# Mutating a nanobody against RsbS

The target is RsbS, a negative regulator of sigma-B from Gammaproteobacteria.

Target sequence: MEQAIPINRLKQALIVSFQVDLSLSLLATFEMTLLSRLSEEGIKGVLIDLSGLKTCGCDELMGLLALAKAVEMMGRHCVFVGLRPGLVMGMLDVGMDTSEMVSVASLEQGMELL

Starting nanobody, numbered sequentially along the chain: QLQLVETGGGLVKPGGSLRLSCVVSGFLSDDDQLAWVRQAPGKELEWVSDIDVGSGTAYYADSVKGRFTISTDNAKNTLYLQMSSLKPEDTAVYYCARLTLYNGRPHLYWGQGTQVTVSS

Here is the predicted structure of the unmutated complex.
Amino acid sequence: MEQAIPINRLKQALIVSFQVDLSLSLLATFEMTLLSRLSEEGIKGVLIDLSGLKTCGCDELMGLLALAKAVEMMGRHCVFVGLRPGLVMGMLDVGMDTSEMVSVASLEQGMELL
Amino acid sequence: QLQLVETGGGLVKPGGSLRLSCVVSGFLSDDDQLAWVRQAPGKELEWVSDIDVGSGTAYYADSVKGRFTISTDNAKNTLYLQMSSLKPEDTAVYYCARLTLYNGRPHLYWGQGTQVTVSS
């Protein structure tokens, strides 16, 4: 299951799309791979496309926030793309501070931030 | 100040139809998403449907797919939910919601809700 979430590179960005149900084990495996890829020369950050996720469990949402913080701690940008109302509703229900999220409507807009 | 005002709720028999409307004050951006969320008595909020204002792409919870249709009339700043084949389980307060991206930050705004009751 290490390859359930592919990481693609376009110019200075890594692009990730979550197309399946998110789990803590999937996130843990993915995080190690992503942080390794963020060390590649010329990479400024990652665009995480969430448009395929309707909702997500509490622990998985906290895992996504922790992932974003890990990316920022590496000095790279983490931009969420295509957040849907159900996912934001879940984030607020678990007490996430969404004001620290950087979000855009499209990958094109995300590339412009990097 | 953004406001969302739902109308169209009421009492309907099982198998019936009902159309909810939500008037959104202010300017609707192509980057916005509009949603219907419901809360049955004693239950948690349940996402029902959402629509991308720009593309018109719509999504539905499995429990309503094929029975409910979400749409917008951007000229009137109005969101609709056409409900058909209604079941007693659809009884809830239905809320309109708007997700905006302001300075790259998501903000979710809610209306006051409209009651839908499906009963014999």

All structures and binding outcomes here are computed predictions, not measurements.

Round 1. The binder's L99, in CDR3, rests against target R84, P85 and V88. Is binding worse or better with L99E? Prediction: Worse, so the starting design stays. The variant has no reliable modelled pose, but a charged carboxylate is probably a poor substitute for leucine beside nonpolar proline and valine, even with an arginine nearby.

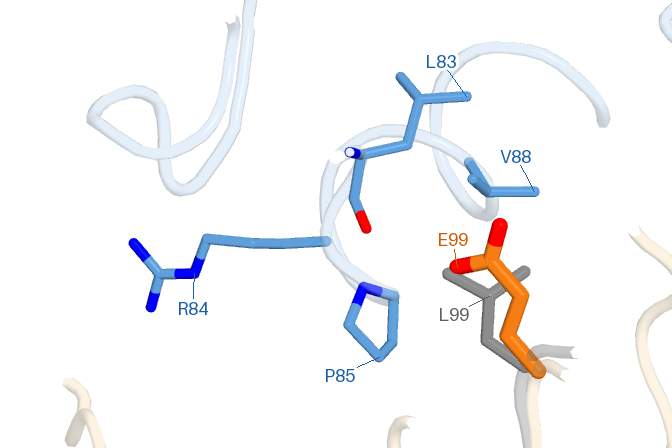
L99E laid onto the earlier design's pose, with the old side chain gray, the new one orange and target L83, R84, P85 and V88 blue. These views use one predicted model apiece and draw its polar contacts as dashes; the text goes by what most predictions agree on, which may be fewer bonds.

Round 2. In CDR1, the binder's Q33 hydrogen-bonds to the backbone of target L83 and touches R84 and P85. Is there any binding penalty from Q33S? Prediction: None; it is a bonus, and Q33S is carried forward. Serine keeps only the contact with target P85. The contacts alone do not explain the gain, though a smaller side chain may relieve crowding.

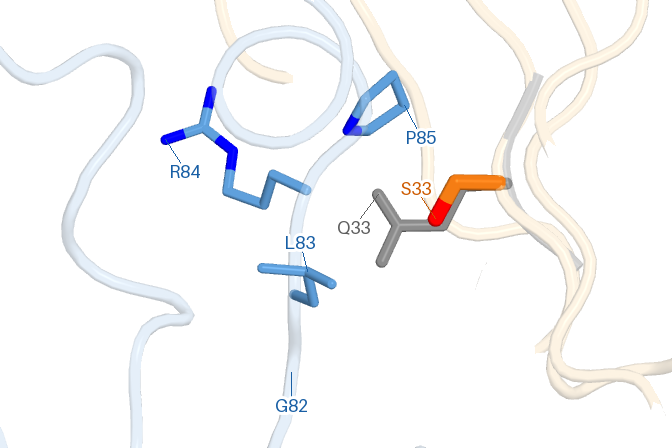
Q33S beside target G82, L83, R84 and P85.

Round 3. The binder's G104, in CDR3, shares a backbone-to-backbone hydrogen bond with target S103. Should the G104Y variant bind worse than the best design so far? Prediction: No, it should bind far better, and Q33S/G104Y becomes the best design so far. Tyrosine preserves the bond and lies against target V104 and L113. Its ring probably covers a hydrophobic patch that glycine, with no side chain, cannot reach.

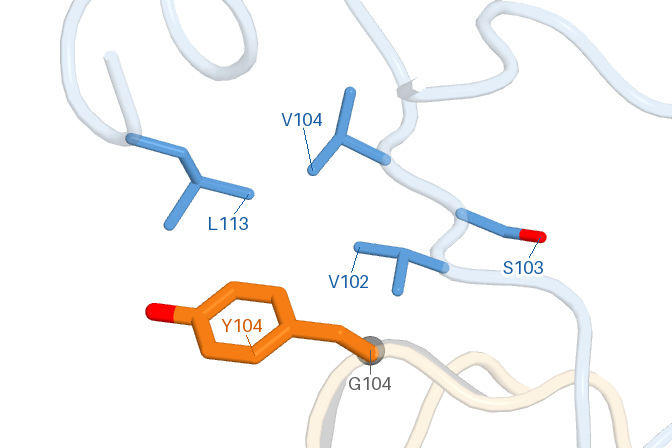
G104Y with target V102, S103, V104 and L113.

Round 4. In CDR2, the binder's D50 forms a salt bridge with target R84 and touches P85. Does D50Y make binding worse or better? Prediction: Far worse, so aspartate stays. The variant cannot be placed on the target with confidence. Tyrosine removes the negative charge that pairs with the arginine, a likely cost, and its bulk may add to the trouble.

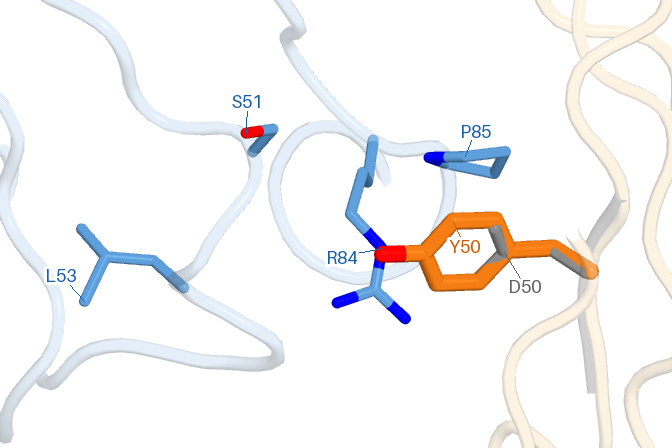
D50Y laid onto the earlier design's pose, near target S51, L53, R84 and P85.

Round 5. The binder's R105, in CDR3, touches target S99 and hydrogen-bonds to its backbone. Does R105F carry a binding penalty? Prediction: Yes, and arginine is retained. Phenylalanine lies along target S99, E100, M101 and V102, while binder P106 gains contact with target T98. The ring cannot donate the hydrogen bond, however, and the wider contact apparently fails to make up for it.

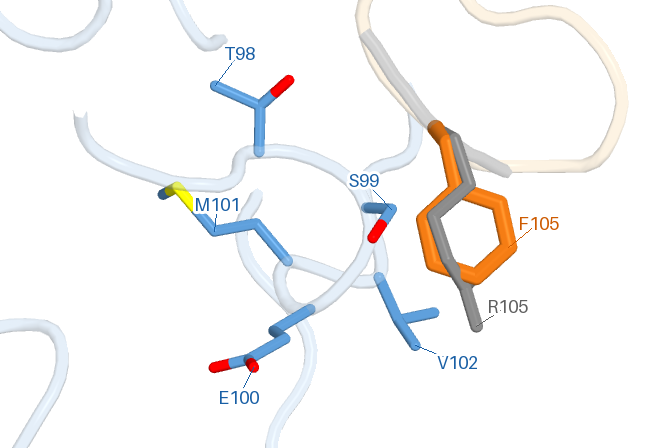
R105F alongside target T98, S99, E100, M101 and V102.

Round 6. The binder's D52, in CDR2, makes no consistent contact with the target. Should D52S bind worse than the best design so far? Prediction: No, about the same, and the mutation is not kept. Serine finds no steady partner either. Elsewhere, the salt bridge between binder D62 and target K54 disappears, which suggests that this pairing contributes little.

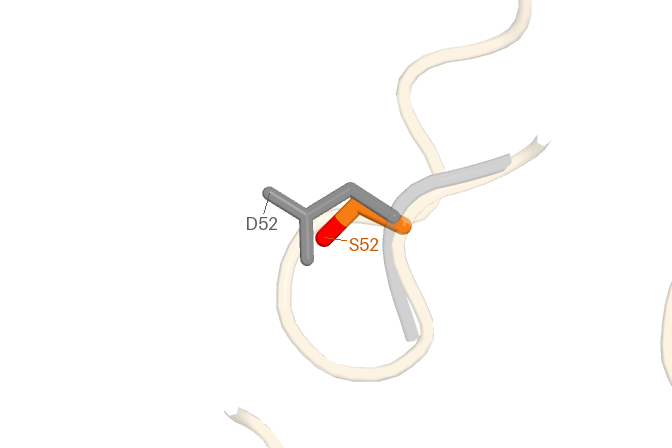
D52S, with no target residue close enough to draw.

Round 7. Binder D50 still pairs with target R84 and sits against P85. Is binding worse or better with D50W? Prediction: Far worse, so the mutation is dropped. Tryptophan touches both residues but cannot form the salt bridge, and binder W47 and D62 lose their contacts with target K54. Merely touching the arginine seems to be no replacement for balancing its charge.

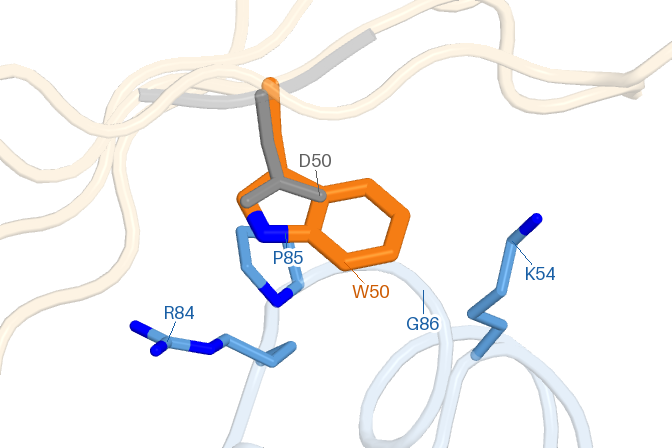
D50W among target K54, R84, P85 and G86.

Round 8. The binder's S33, in CDR1, touches only target P85. Is there a binding penalty from S33R? Prediction: Yes, a penalty, and serine stays. The new arginine reaches target R84 and P85, bringing two positive charges close together. Binder R105 gains contact with target V102, while binder W47 and D62 let go of target K54. Charge repulsion is a likely cause, and the ranking of serine above both glutamine and arginine also hints at limited room.

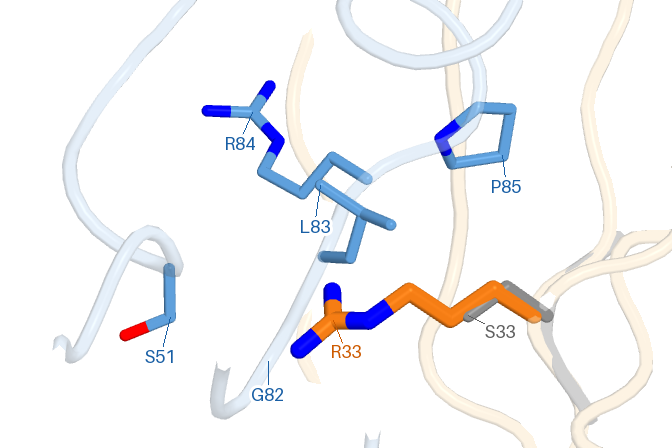
S33R with target S51, G82, L83, R84 and P85.

Round 9. Binder L99 lies against target R84, P85 and V88. Should the L99V variant bind worse than the best design so far? Prediction: Yes, far worse, so leucine remains. Valine touches target P85 and V88 but no longer R84, and binder R105 picks up target M101 and V102. Although still hydrophobic, valine is shorter and branches nearer the backbone, so it probably fills this space less well.

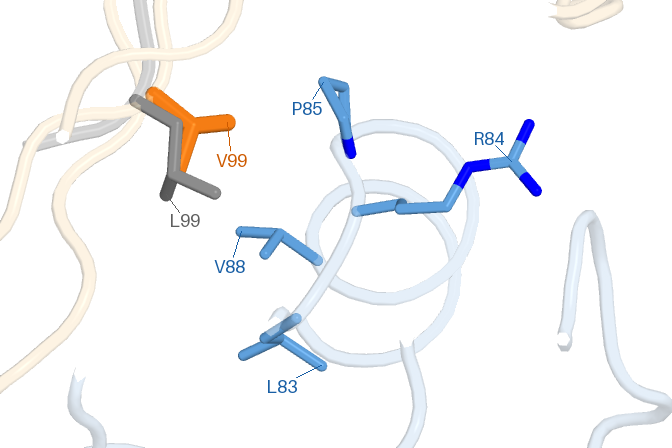
L99V next to target L83, R84, P85 and V88.

Round 10. In CDR3, the binder's Y104 bonds backbone to backbone with target S103 and covers target V104 and L113. Does Y104P make binding worse or better? Prediction: Far worse, and tyrosine is kept. Proline still hydrogen-bonds to target S103 through its backbone, but it touches target V102 in place of V104 and L113. Leaving that hydrophobic pair uncovered is the likely cost, and proline may also constrain the loop.

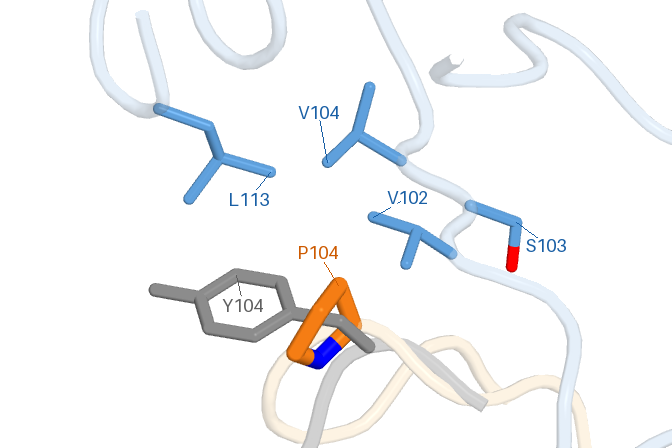
Y104P beside target V102, S103, V104 and L113.

Round 11. Binder D50, in CDR2, meets target R84 through a salt bridge and also contacts P85. Is there any binding penalty from D50G? Prediction: Yes, a large one, so aspartate stays. No dependable pose emerges. Because glycine adds no bulk, crowding cannot explain every loss at this position; what glycine, tyrosine and tryptophan all lack is the negative charge.

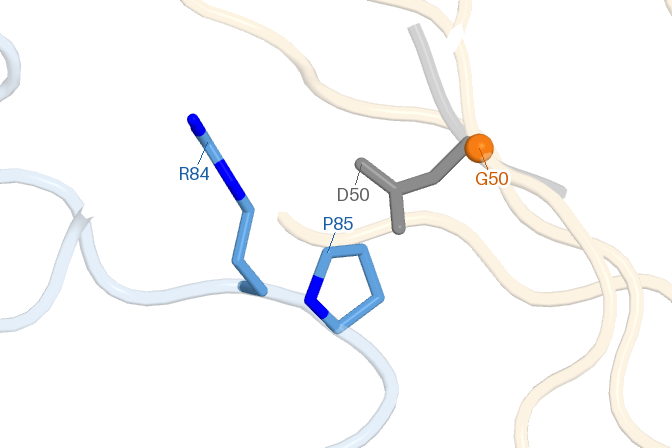
D50G with target R84 and P85.

Round 12. The binder's P106, in CDR3, nestles against target L83 and M101. Should P106T bind worse than the best design so far? Prediction: Yes, worse, and proline is retained. Threonine keeps the contact with target L83 but loses M101. Proline's nonpolar ring probably suits these two hydrophobic residues better, and its rigidity may help shape the loop.

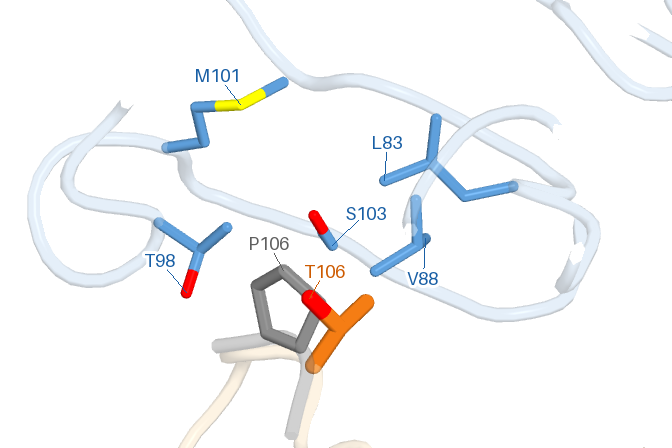
P106T among target L83, V88, T98, M101 and S103.

Round 13. The binder's T57, in CDR2, has no lasting contact with the target. Is binding worse or better with T57I? Prediction: Neither; it is about unchanged, and the mutation is set aside. Isoleucine does not engage the target either, so its added hydrophobic surface presumably has nothing to cover.

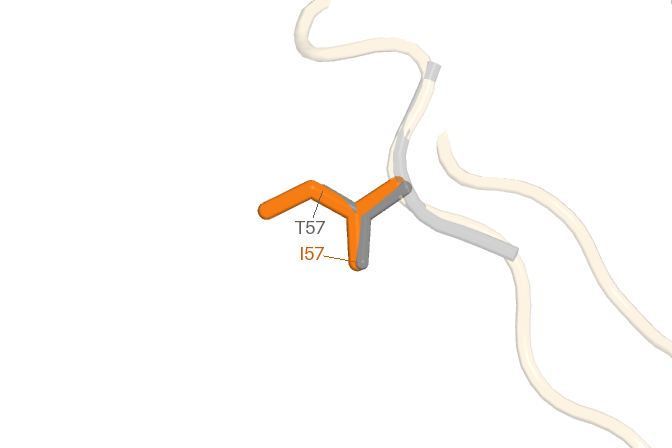
T57I, with no target residue near enough to be shown.

Round 14. In CDR3, the binder's L108 presses against V88, M89 and L92 on a target helix. Does L108S bring a binding penalty? Prediction: Yes, a large one, so leucine stays. Serine only grazes target L92. Binder W47 and R105 gain contacts with target T55 and V102 respectively, and the bridge from binder D62 to target K54 is lost. The main cause is probably that a small polar side chain leaves the helix's hydrophobic face exposed.

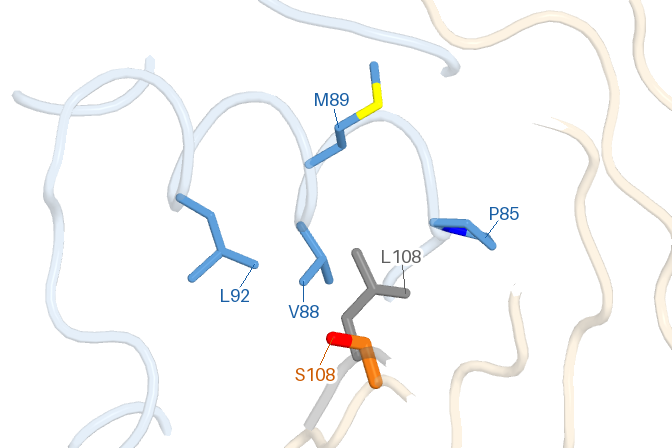
L108S facing target P85, V88, M89 and L92.

Round 15. Binder L99 contacts target R84, P85 and V88. Should the L99W variant bind worse than the best design so far? Prediction: Yes, far worse, and leucine is kept. There is no trustworthy pose to inspect, but tryptophan may simply be too large. Taken with glutamate and valine, it suggests a site that is selective about size and shape as well as hydrophobicity.

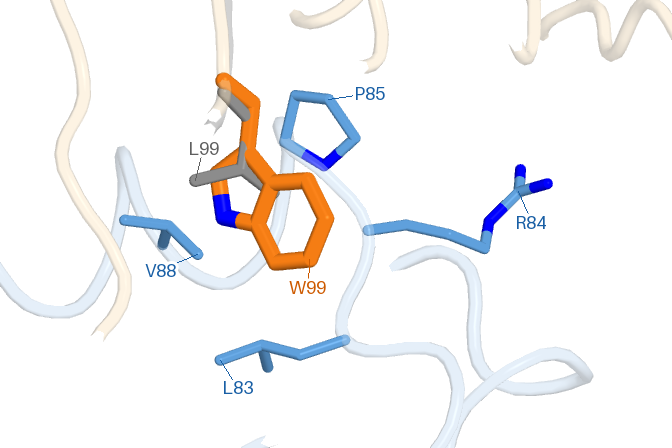
L99W with target L83, R84, P85 and V88.

Round 16. Binder Y104 rests on target V104 and L113, with its backbone bonded to that of target S103. Is binding worse or better with Y104H? Prediction: Neither; it is about the same, and tyrosine stays. Histidine keeps the hydrogen bond and both side-chain contacts. A flat ring over this patch therefore seems to matter more than tyrosine's hydroxyl group.

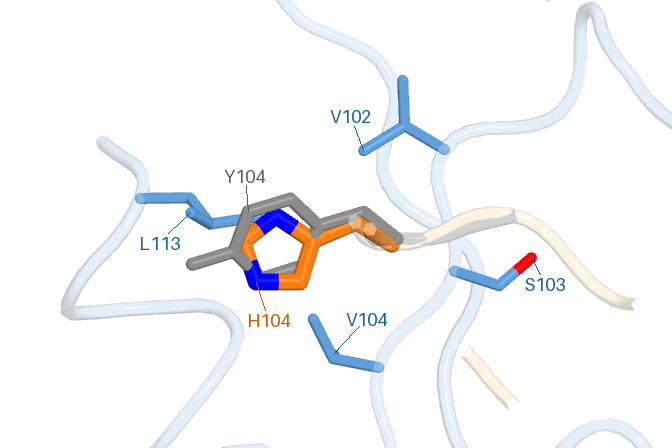
Y104H near target V102, S103, V104 and L113.

The best design overall is Q33S/G104Y. It is predicted to bind far better than the starting nanobody, and its interface is modelled with moderate confidence.

Final sequence: QLQLVETGGGLVKPGGSLRLSCVVSGFLSDDDSLAWVRQAPGKELEWVSDIDVGSGTAYYADSVKGRFTISTDNAKNTLYLQMSSLKPEDTAVYYCARLTLYNYRPHLYWGQGTQVTVSS

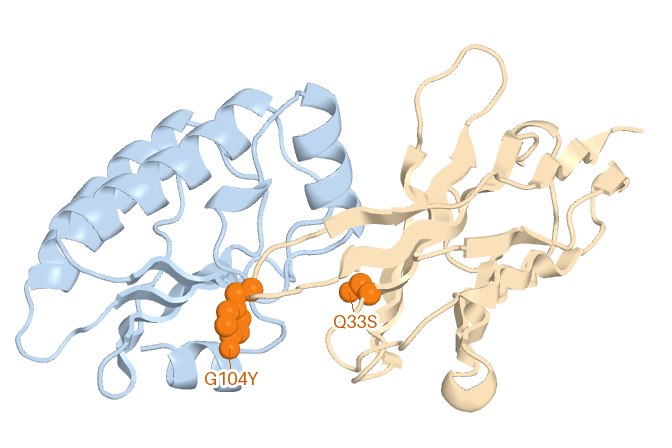
The whole final complex, with the target pale blue, the binder pale orange and the Q33S/G104Y side chains as orange spheres.

Against RsbS, the predictions favor a binder whose CDR3 covers hydrophobic surface with well-fitted side chains. That means leucine at binder position 99 against target R84, P85 and V88, leucine at 108 against target V88, M89 and L92, and proline at 106 against target L83 and M101. At binder position 104 they favor an aromatic ring, tyrosine or histidine, over target V104 and L113. Binder framework residues V37, L45 and W110 also meet target M89 in the model, though no round tests them.

Among the polar positions of the binder, the predictions favor aspartate at 50 to pair with target R84, a small serine at 33 beside target P85, and arginine at 105 to bond with the backbone of target S99. They disfavor removing the charge at 50, placing a positive charge at 33, shrinking, enlarging or charging the leucine at 99, putting glycine or proline at 104, and making 108 small and polar. The mutations at binder positions 52 and 57, which make no steady contact with the target, leave predicted binding about where it is.